# A nanobody against a Haloferacales universal stress protein

Our target was a universal stress protein from Haloferacales.

Target sequence: MSYSILIPVDWSPKSRAAIDHVGAHFPDAAITLLYVINPQIEYSRSLSYPGYTTDAEFKSEADKAERVLEMAFERATDAGFTAIAETVKGLPSKEIVQFAENNDIDHIVMGSHGREGLSRFLLGSTAEEVLRRSPAPVTVVR

Starting nanobody, numbered sequentially rather than by an antibody scheme: QVQLVETGGGLVQPGGSLRLSCTASGFTLENKMITWYRQAPGKQRELVAVIYRDGDKTNYTDSVRGRFTISRDNTKNMVYLQMNSLKPEDTAVYYCNVFYLGSWGQGTQVTVSS

Predicted complex (target, then binder):
Amino acid sequence: MSYSILIPVDWSPKSRAAIDHVGAHFPDAAITLLYVINPQIEYSRSLSYPGYTTDAEFKSEADKAERVLEMAFERATDAGFTAIAETVKGLPSKEIVQFAENNDIDHIVMGSHGREGLSRFLLGSTAEEVLRRSPAPVTVVR
Amino acid sequence: QVQLVETGGGLVQPGGSLRLSCTASGFTLENKMITWYRQAPGKQRELVAVIYRDGDKTNYTDSVRGRFTISRDNTKNMVYLQMNSLKPEDTAVYYCNVFYLGSWGQGTQVTVSS
């Protein structure tokens, strides 16, 4: 069995950086791209605010998941590897950890934070939770 | 209820051909990216072919390029994988997938053996 890597993805530049990192450093790994459909975001769609938000750009959460994974899949192909794409529903950090445990993932590679460009020294809440709870090594890409 | 069902597998001699079908119910395949993956015993699932949203763009893993063709028939809500010049290493369970679906079907077994 090949070394298995989980790459949690969203619509952010940091997700794309995580994909590029895997392509550069783990060319023979078995890659899973994971999108987490967050029920809280579904509830908040009518409460969306202006700015760069993926909710305002998509017809539904299903459309968003499909589009994010399609872009991630194409990015992985450009980086020289192919991947399996998966979706789960729930809280992002919880579902990422649970997916890694249930699928015997060897390594999680993820972006440091979502759409918001926080300080390069700050982790987003999802990355922080995953680091704390992960059953496997985690690489956070800045 | 939404699902994808794979059919068309079977036993075939090396050099033979099969056509796999992927049928969607509960949703349409038009304007969706559809993938075929395969899994041989004891191996991880691997990409075989993809047909992109625009319907004219396709891609294939190197080991099947020139032998396999993915296509879509929107009037029948189906995607096909035409497999020609089959080799023993093509033996696997074949799955079609839409990234949004979040689950895998049962797949269809292809066995290439003399």

All the structures and outcomes you will see were computed, so each verdict reflects a predicted interface rather than an experiment.

## 1. F99R

We began in the nanobody's CDR3 with F99R, which scored far below the starting design, our first template. The phenylalanine had rested against the target's L69, F73 and A85, a hydrophobic patch where a helix meets a strand. With arginine, the model found no reliable way to dock the nanobody. Presumably a charged group was a poor fit for that oily surface.

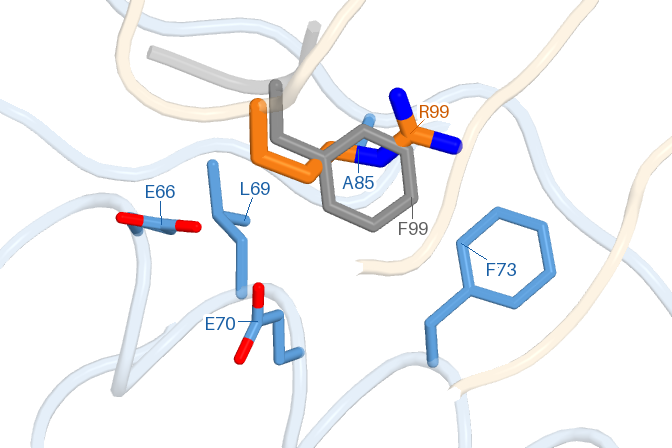
F99R beside the target's L69, F73 and A85, with the old side chain gray, the new one orange and target residues blue. Throughout, dashed lines are the polar contacts of just the one model drawn; the text counts only contacts that most of the models share.

## 2. Y52R, R53G and F99Y

This mutant combined Y52R and R53G in CDR2 with F99Y, and the modelled interface deteriorated sharply. In the template, Y52 had leaned on the target's E74, R53 had formed salt bridges to its E66 and E70, and F99 had covered the hydrophobic patch. The mutant had no dependable pose, and we could not pin that on any single swap.

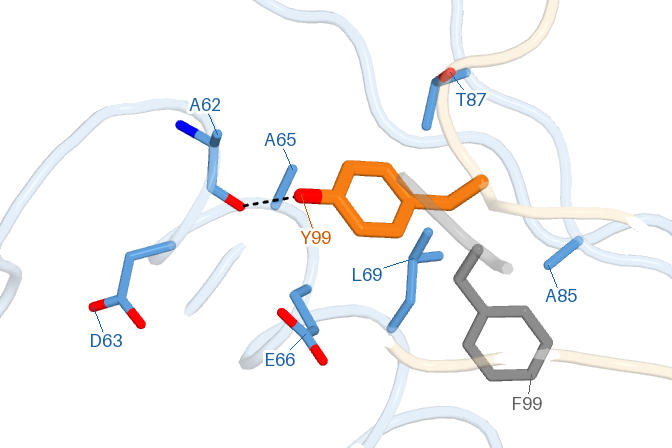
F99Y with nearby target residues, including E66, L69 and A85.

## 3. K32R, Y100W and G102E

Next came K32R in CDR1, with Y100W and G102E in CDR3. Together they underperformed the template in silico.

Locally, things looked promising. R32 made a salt bridge to the target's E66, which the lysine had only grazed. W100 kept the tyrosine's packing on the target's A62 and E66, and E102 hydrogen-bonded to the backbone of its K89. But the nanobody's R53 lost its own bridge to E66, and the framework residues R45 and W104 lost packing on the target's strand. Those losses may have outweighed the gains.

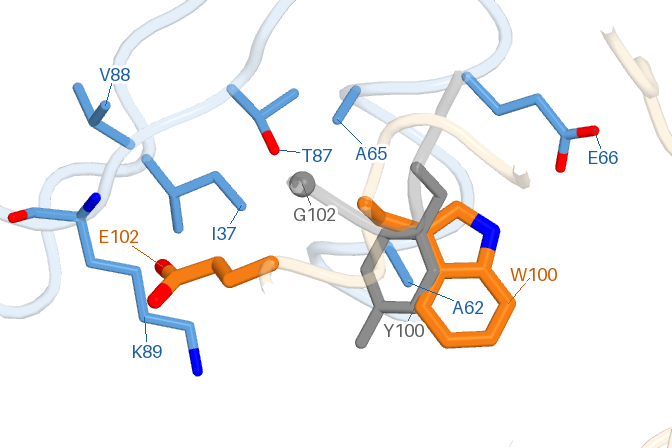
Y100W and G102E among the target's A62, E66, T87 and K89.

## 4. M33T

The single CDR1 swap M33T scored above the template. Methionine had lain across the target's E70 and F73. Threonine instead hydrogen-bonded to E66 and E70, with its backbone also bonding to E66.

The nanobody's other residues picked up packing too: T35 on the target's F73, Y52 on E70 and F99 on E66, although R53 gave up its bridge to E66. A short side chain with a hydroxyl probably suited these glutamates and let its neighbours settle against the helix. This mutant became the template.

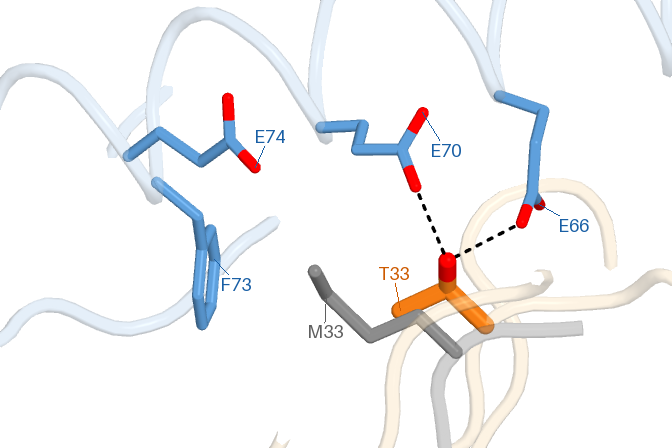
M33T facing the target's E66, E70 and F73.

## 5. R53T

With R53T in CDR2, the modelled interface deteriorated. In the new template, R53 had bridged to the target's D63 and E70 and packed on E66, despite lying near the positive R67. Threonine hydrogen-bonded to E70 and packed against it, but had neither the reach nor the charge for salt bridges. On so acidic a helix, the arginine's attractions apparently outweighed its one unfavourable neighbour.

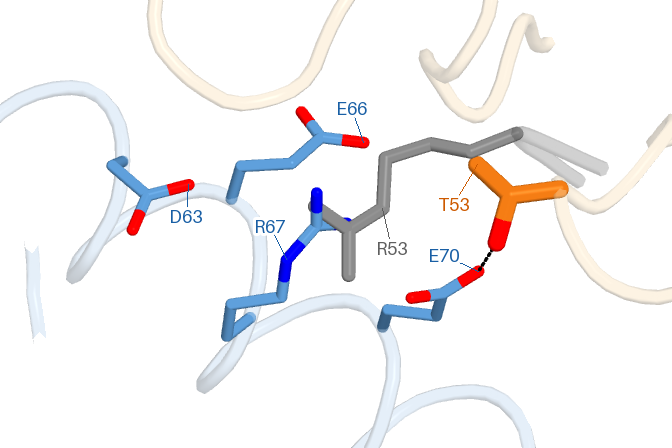
R53T alongside the target's D63, E66, R67 and E70.

## 6. Y52H

One position back, Y52H fell far below the template. The tyrosine had packed along the target's E70 and E74, whereas the smaller histidine hardly reached either. The nanobody also lost the bridge from K57 to the target's E74, and the contacts of its framework Q44 with the target's N-terminus. Being aromatic was not enough here; the ring's size and reach probably mattered.

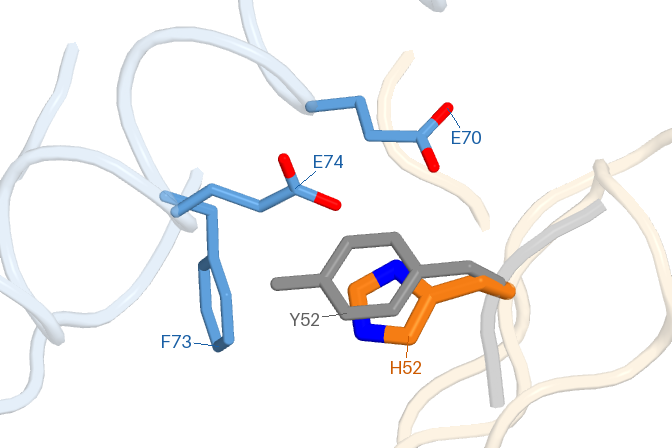
Y52H next to the target's E70, F73 and E74.

## 7. K32H, T33M and Y100W

Here K32H and Y100W accompanied T33M, a return to the original methionine, and the mutant scored below the template. H32 and W100 each hydrogen-bonded to the target's E66. M33 regained its packing on E70 and F73 but gave up the threonine's side-chain hydrogen bonds.

Two gains of mutant 4 also vanished: the nanobody's T35 left the target's F73, and F99 left E66. That made the methionine a reasonable suspect, though this combination could not isolate it.

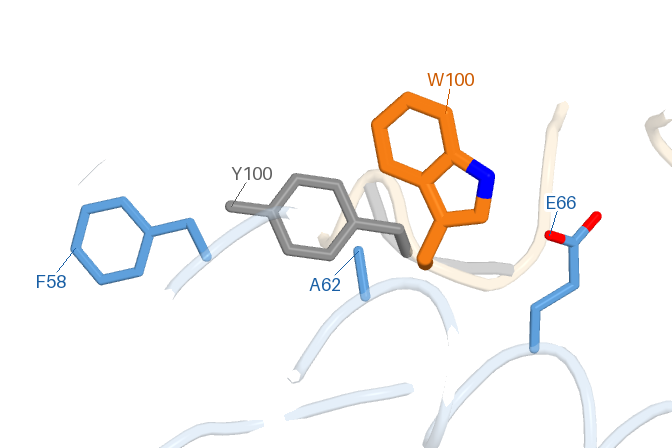
Y100W near the target's F58, A62 and E66.

## 8. R53Y, N59L and F99N

The swaps R53Y and N59L in CDR2, together with F99N, underperformed by a wide margin in silico. No convincing pose emerged. The mutant had lost the charge of R53, the amide with which N59 had hydrogen-bonded to the target's T77, and the ring of F99. A small polar asparagine seemed ill suited to the hydrophobic patch, but any of the swaps could have contributed.

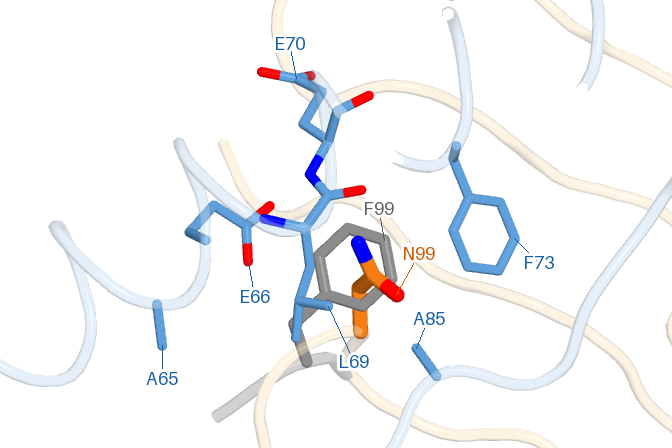
F99N laid onto the template's pose, by the target's L69, F73 and A85.

## 9. Y100W

On its own, Y100W outperformed the template in silico. The tyrosine had packed only on the target's A62, while tryptophan extended to E66 as well. Its broader ring plausibly covered more of the helix surface.

Remember that this swap had appeared in mutants 3 and 7, both of which scored lower. Its companions, or the way they combined with it, had apparently masked a useful change. The template now carried T33 and W100.

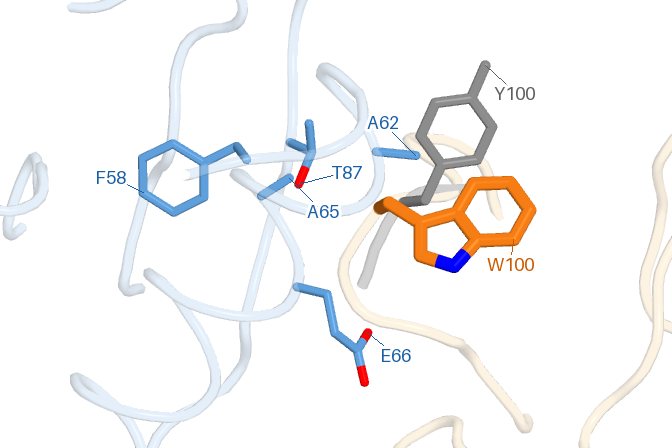
Y100W with the target's A62, A65 and E66.

## 10. Y52P

Returning to CDR2, we saw the modelled interface deteriorate severely with Y52P. The tyrosine's packing on the target's E70 and E74 disappeared, and proline made no lasting contact. The nanobody's K57 again lost its bridge to E74, and T35 slipped off F73. New backbone hydrogen bonds from CDR3 to the target's E66 did not compensate. Like histidine, proline was probably too short, and it may also have distorted the backbone.

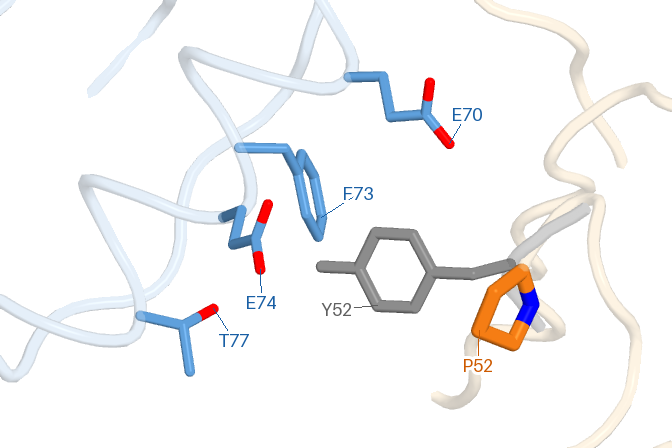
Y52P opposite the target's E70, F73, E74 and T77.

## 11. F99L

The conservative swap F99L scored below the template. Leucine kept the packing on the target's E66, L69, E70 and F73, along with a backbone hydrogen bond to T87, but it no longer reached A85. The nanobody's R53 also lost its packing on E66. Hydrophobicity seemed sufficient to hold the pose, while the larger ring was needed to span the gap from helix to strand.

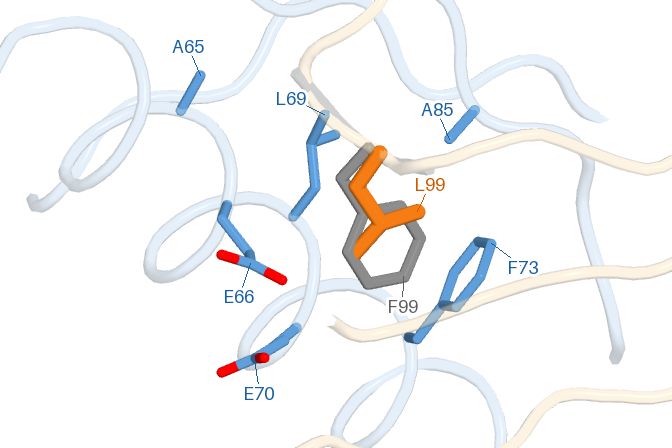
F99L among the target's L69, E70, F73 and A85.

## 12. R53H, N59T and G102H

Combining R53H, N59T and G102H put the mutant far below the template. H53 replaced the salt bridge to the target's E70 with a hydrogen bond and no longer packed on E66. T59 only brushed the target's T77, where asparagine had made a hydrogen bond. H102 did gain packing on the target's T87. Losing the arginine's charge fitted the lesson of mutant 5, but we could not apportion the drop among the swaps.

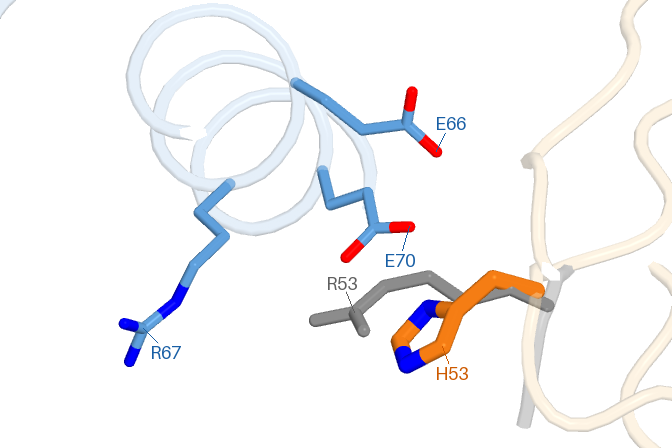
R53H near the target's E66, R67 and E70.

## 13. K32T, K57R and G102L

This mutant put one swap in each CDR, K32T, K57R and G102L, and the modelled interface improved. T32, like the lysine before it, scarcely touched the target's E66. R57 bridged to both E70 and E74, where lysine had reached only E74. And L102 lay along the target's strand at T87, V88 and K89, a surface that glycine had left almost untouched.

Either the extra charge pairing or the new hydrophobic packing could have helped. All three swaps went into the template.

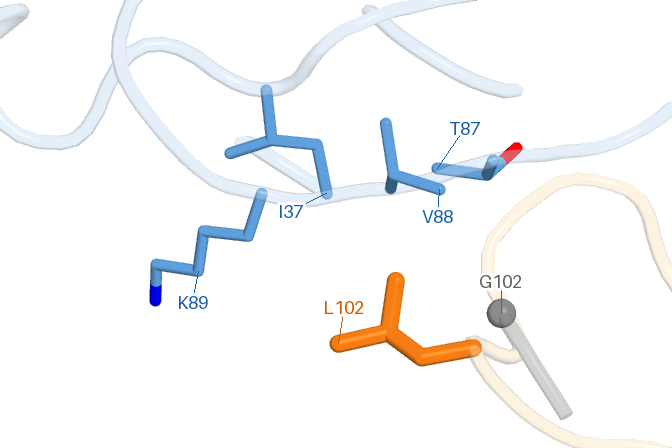
G102L by the target's I37, T87, V88 and K89.

## 14. F99V

F99V underperformed the template heavily in silico. Valine packed on the target's A65, E66 and L69 and kept the backbone bond to T87, but it lost E70, F73 and A85. Elsewhere, the nanobody's L47 came off the target's F73, Y52 came off E74, and R53 traded its bridge to E70 for one to D63. From phenylalanine to leucine to valine, the shrinking side chain appeared to leave more and more of the patch unfilled.

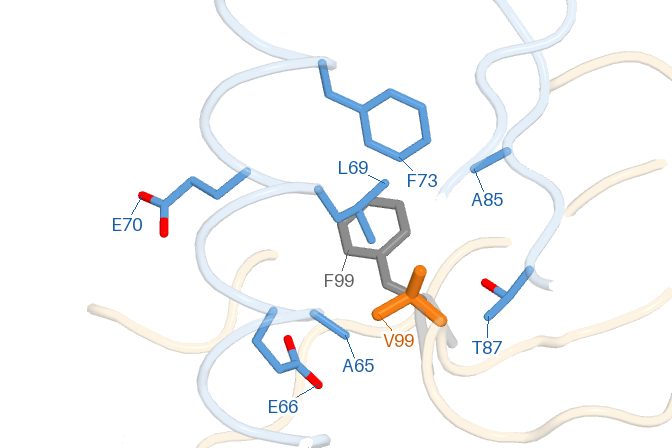
F99V with the target's A65, L69, F73 and A85.

## 15. R57Y

With R57Y in CDR2, the mutant scored about level with the template. The arginine's salt bridges to the target's E70 and E74 were gone, and tyrosine found no stable contact. The nanobody's T33 moved its side-chain hydrogen bond from E66 to E70.

The contacts did not explain so little change. The bridges may have been worth little, as exposed ones often are, which hinted that R57 was not the main gain in mutant 13. The template kept its arginine.

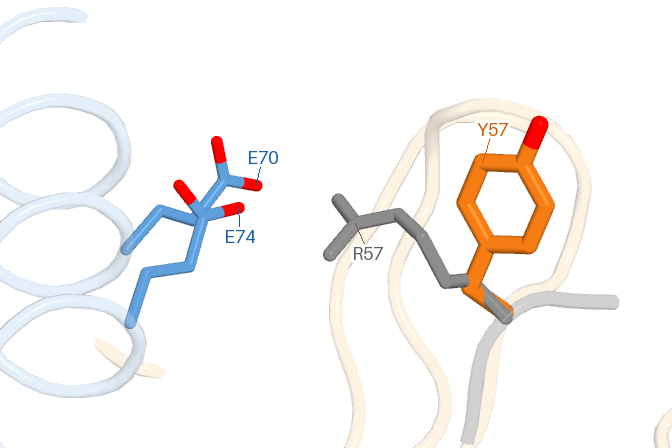
R57Y beside the target's E70 and E74.

## The design we ended with

The best design was mutant 13, carrying K32T, M33T, K57R, Y100W and G102L. It scored far above the starting nanobody, and its interface was predicted with confidence.

Final sequence: QVQLVETGGGLVQPGGSLRLSCTASGFTLENTTITWYRQAPGKQRELVAVIYRDGDRTNYTDSVRGRFTISRDNTKNMVYLQMNSLKPEDTAVYYCNVFWLLSWGQGTQVTVSS

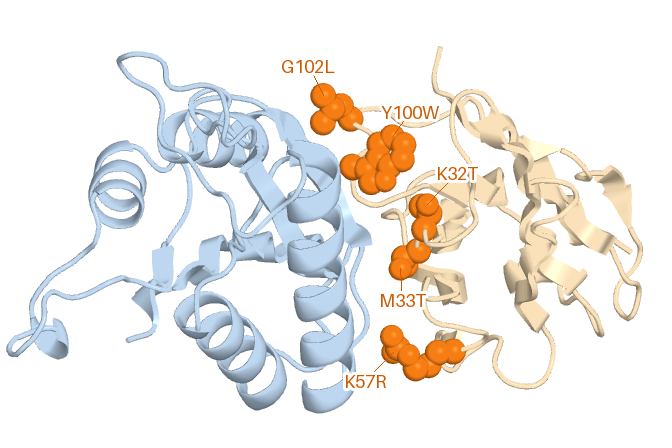
The final complex, with the target pale blue, the nanobody pale orange and the side chains that differ from the start as orange spheres.

## What this target wanted from a binder

Above all, the predictions favoured large aromatic side chains at two nanobody positions. F99 filled the patch formed by the target's L69, F73 and A85, and Y52 lay across its E70, F73 and E74. Tryptophan at 100, over the target's A62, added a further gain.

Along the target's acidic helix, the models preferred a short hydrogen-bonding threonine at 33 and a long, positive arginine at 53. Charge at 57 looked dispensable. Leucine at 102, against the target's strand, and asparagine at 59, bonding to its T77, were plausible contributors but were never tested alone. The framework residues Y37, Q44, L47 and W104 also touched the target and were never varied.

The predictions argued against a charged or smaller residue at 99, a shorter one at 52, removing the charge at 53 and restoring methionine at 33. Overall, they favoured keeping F99 and Y52 in place and adding packing around them.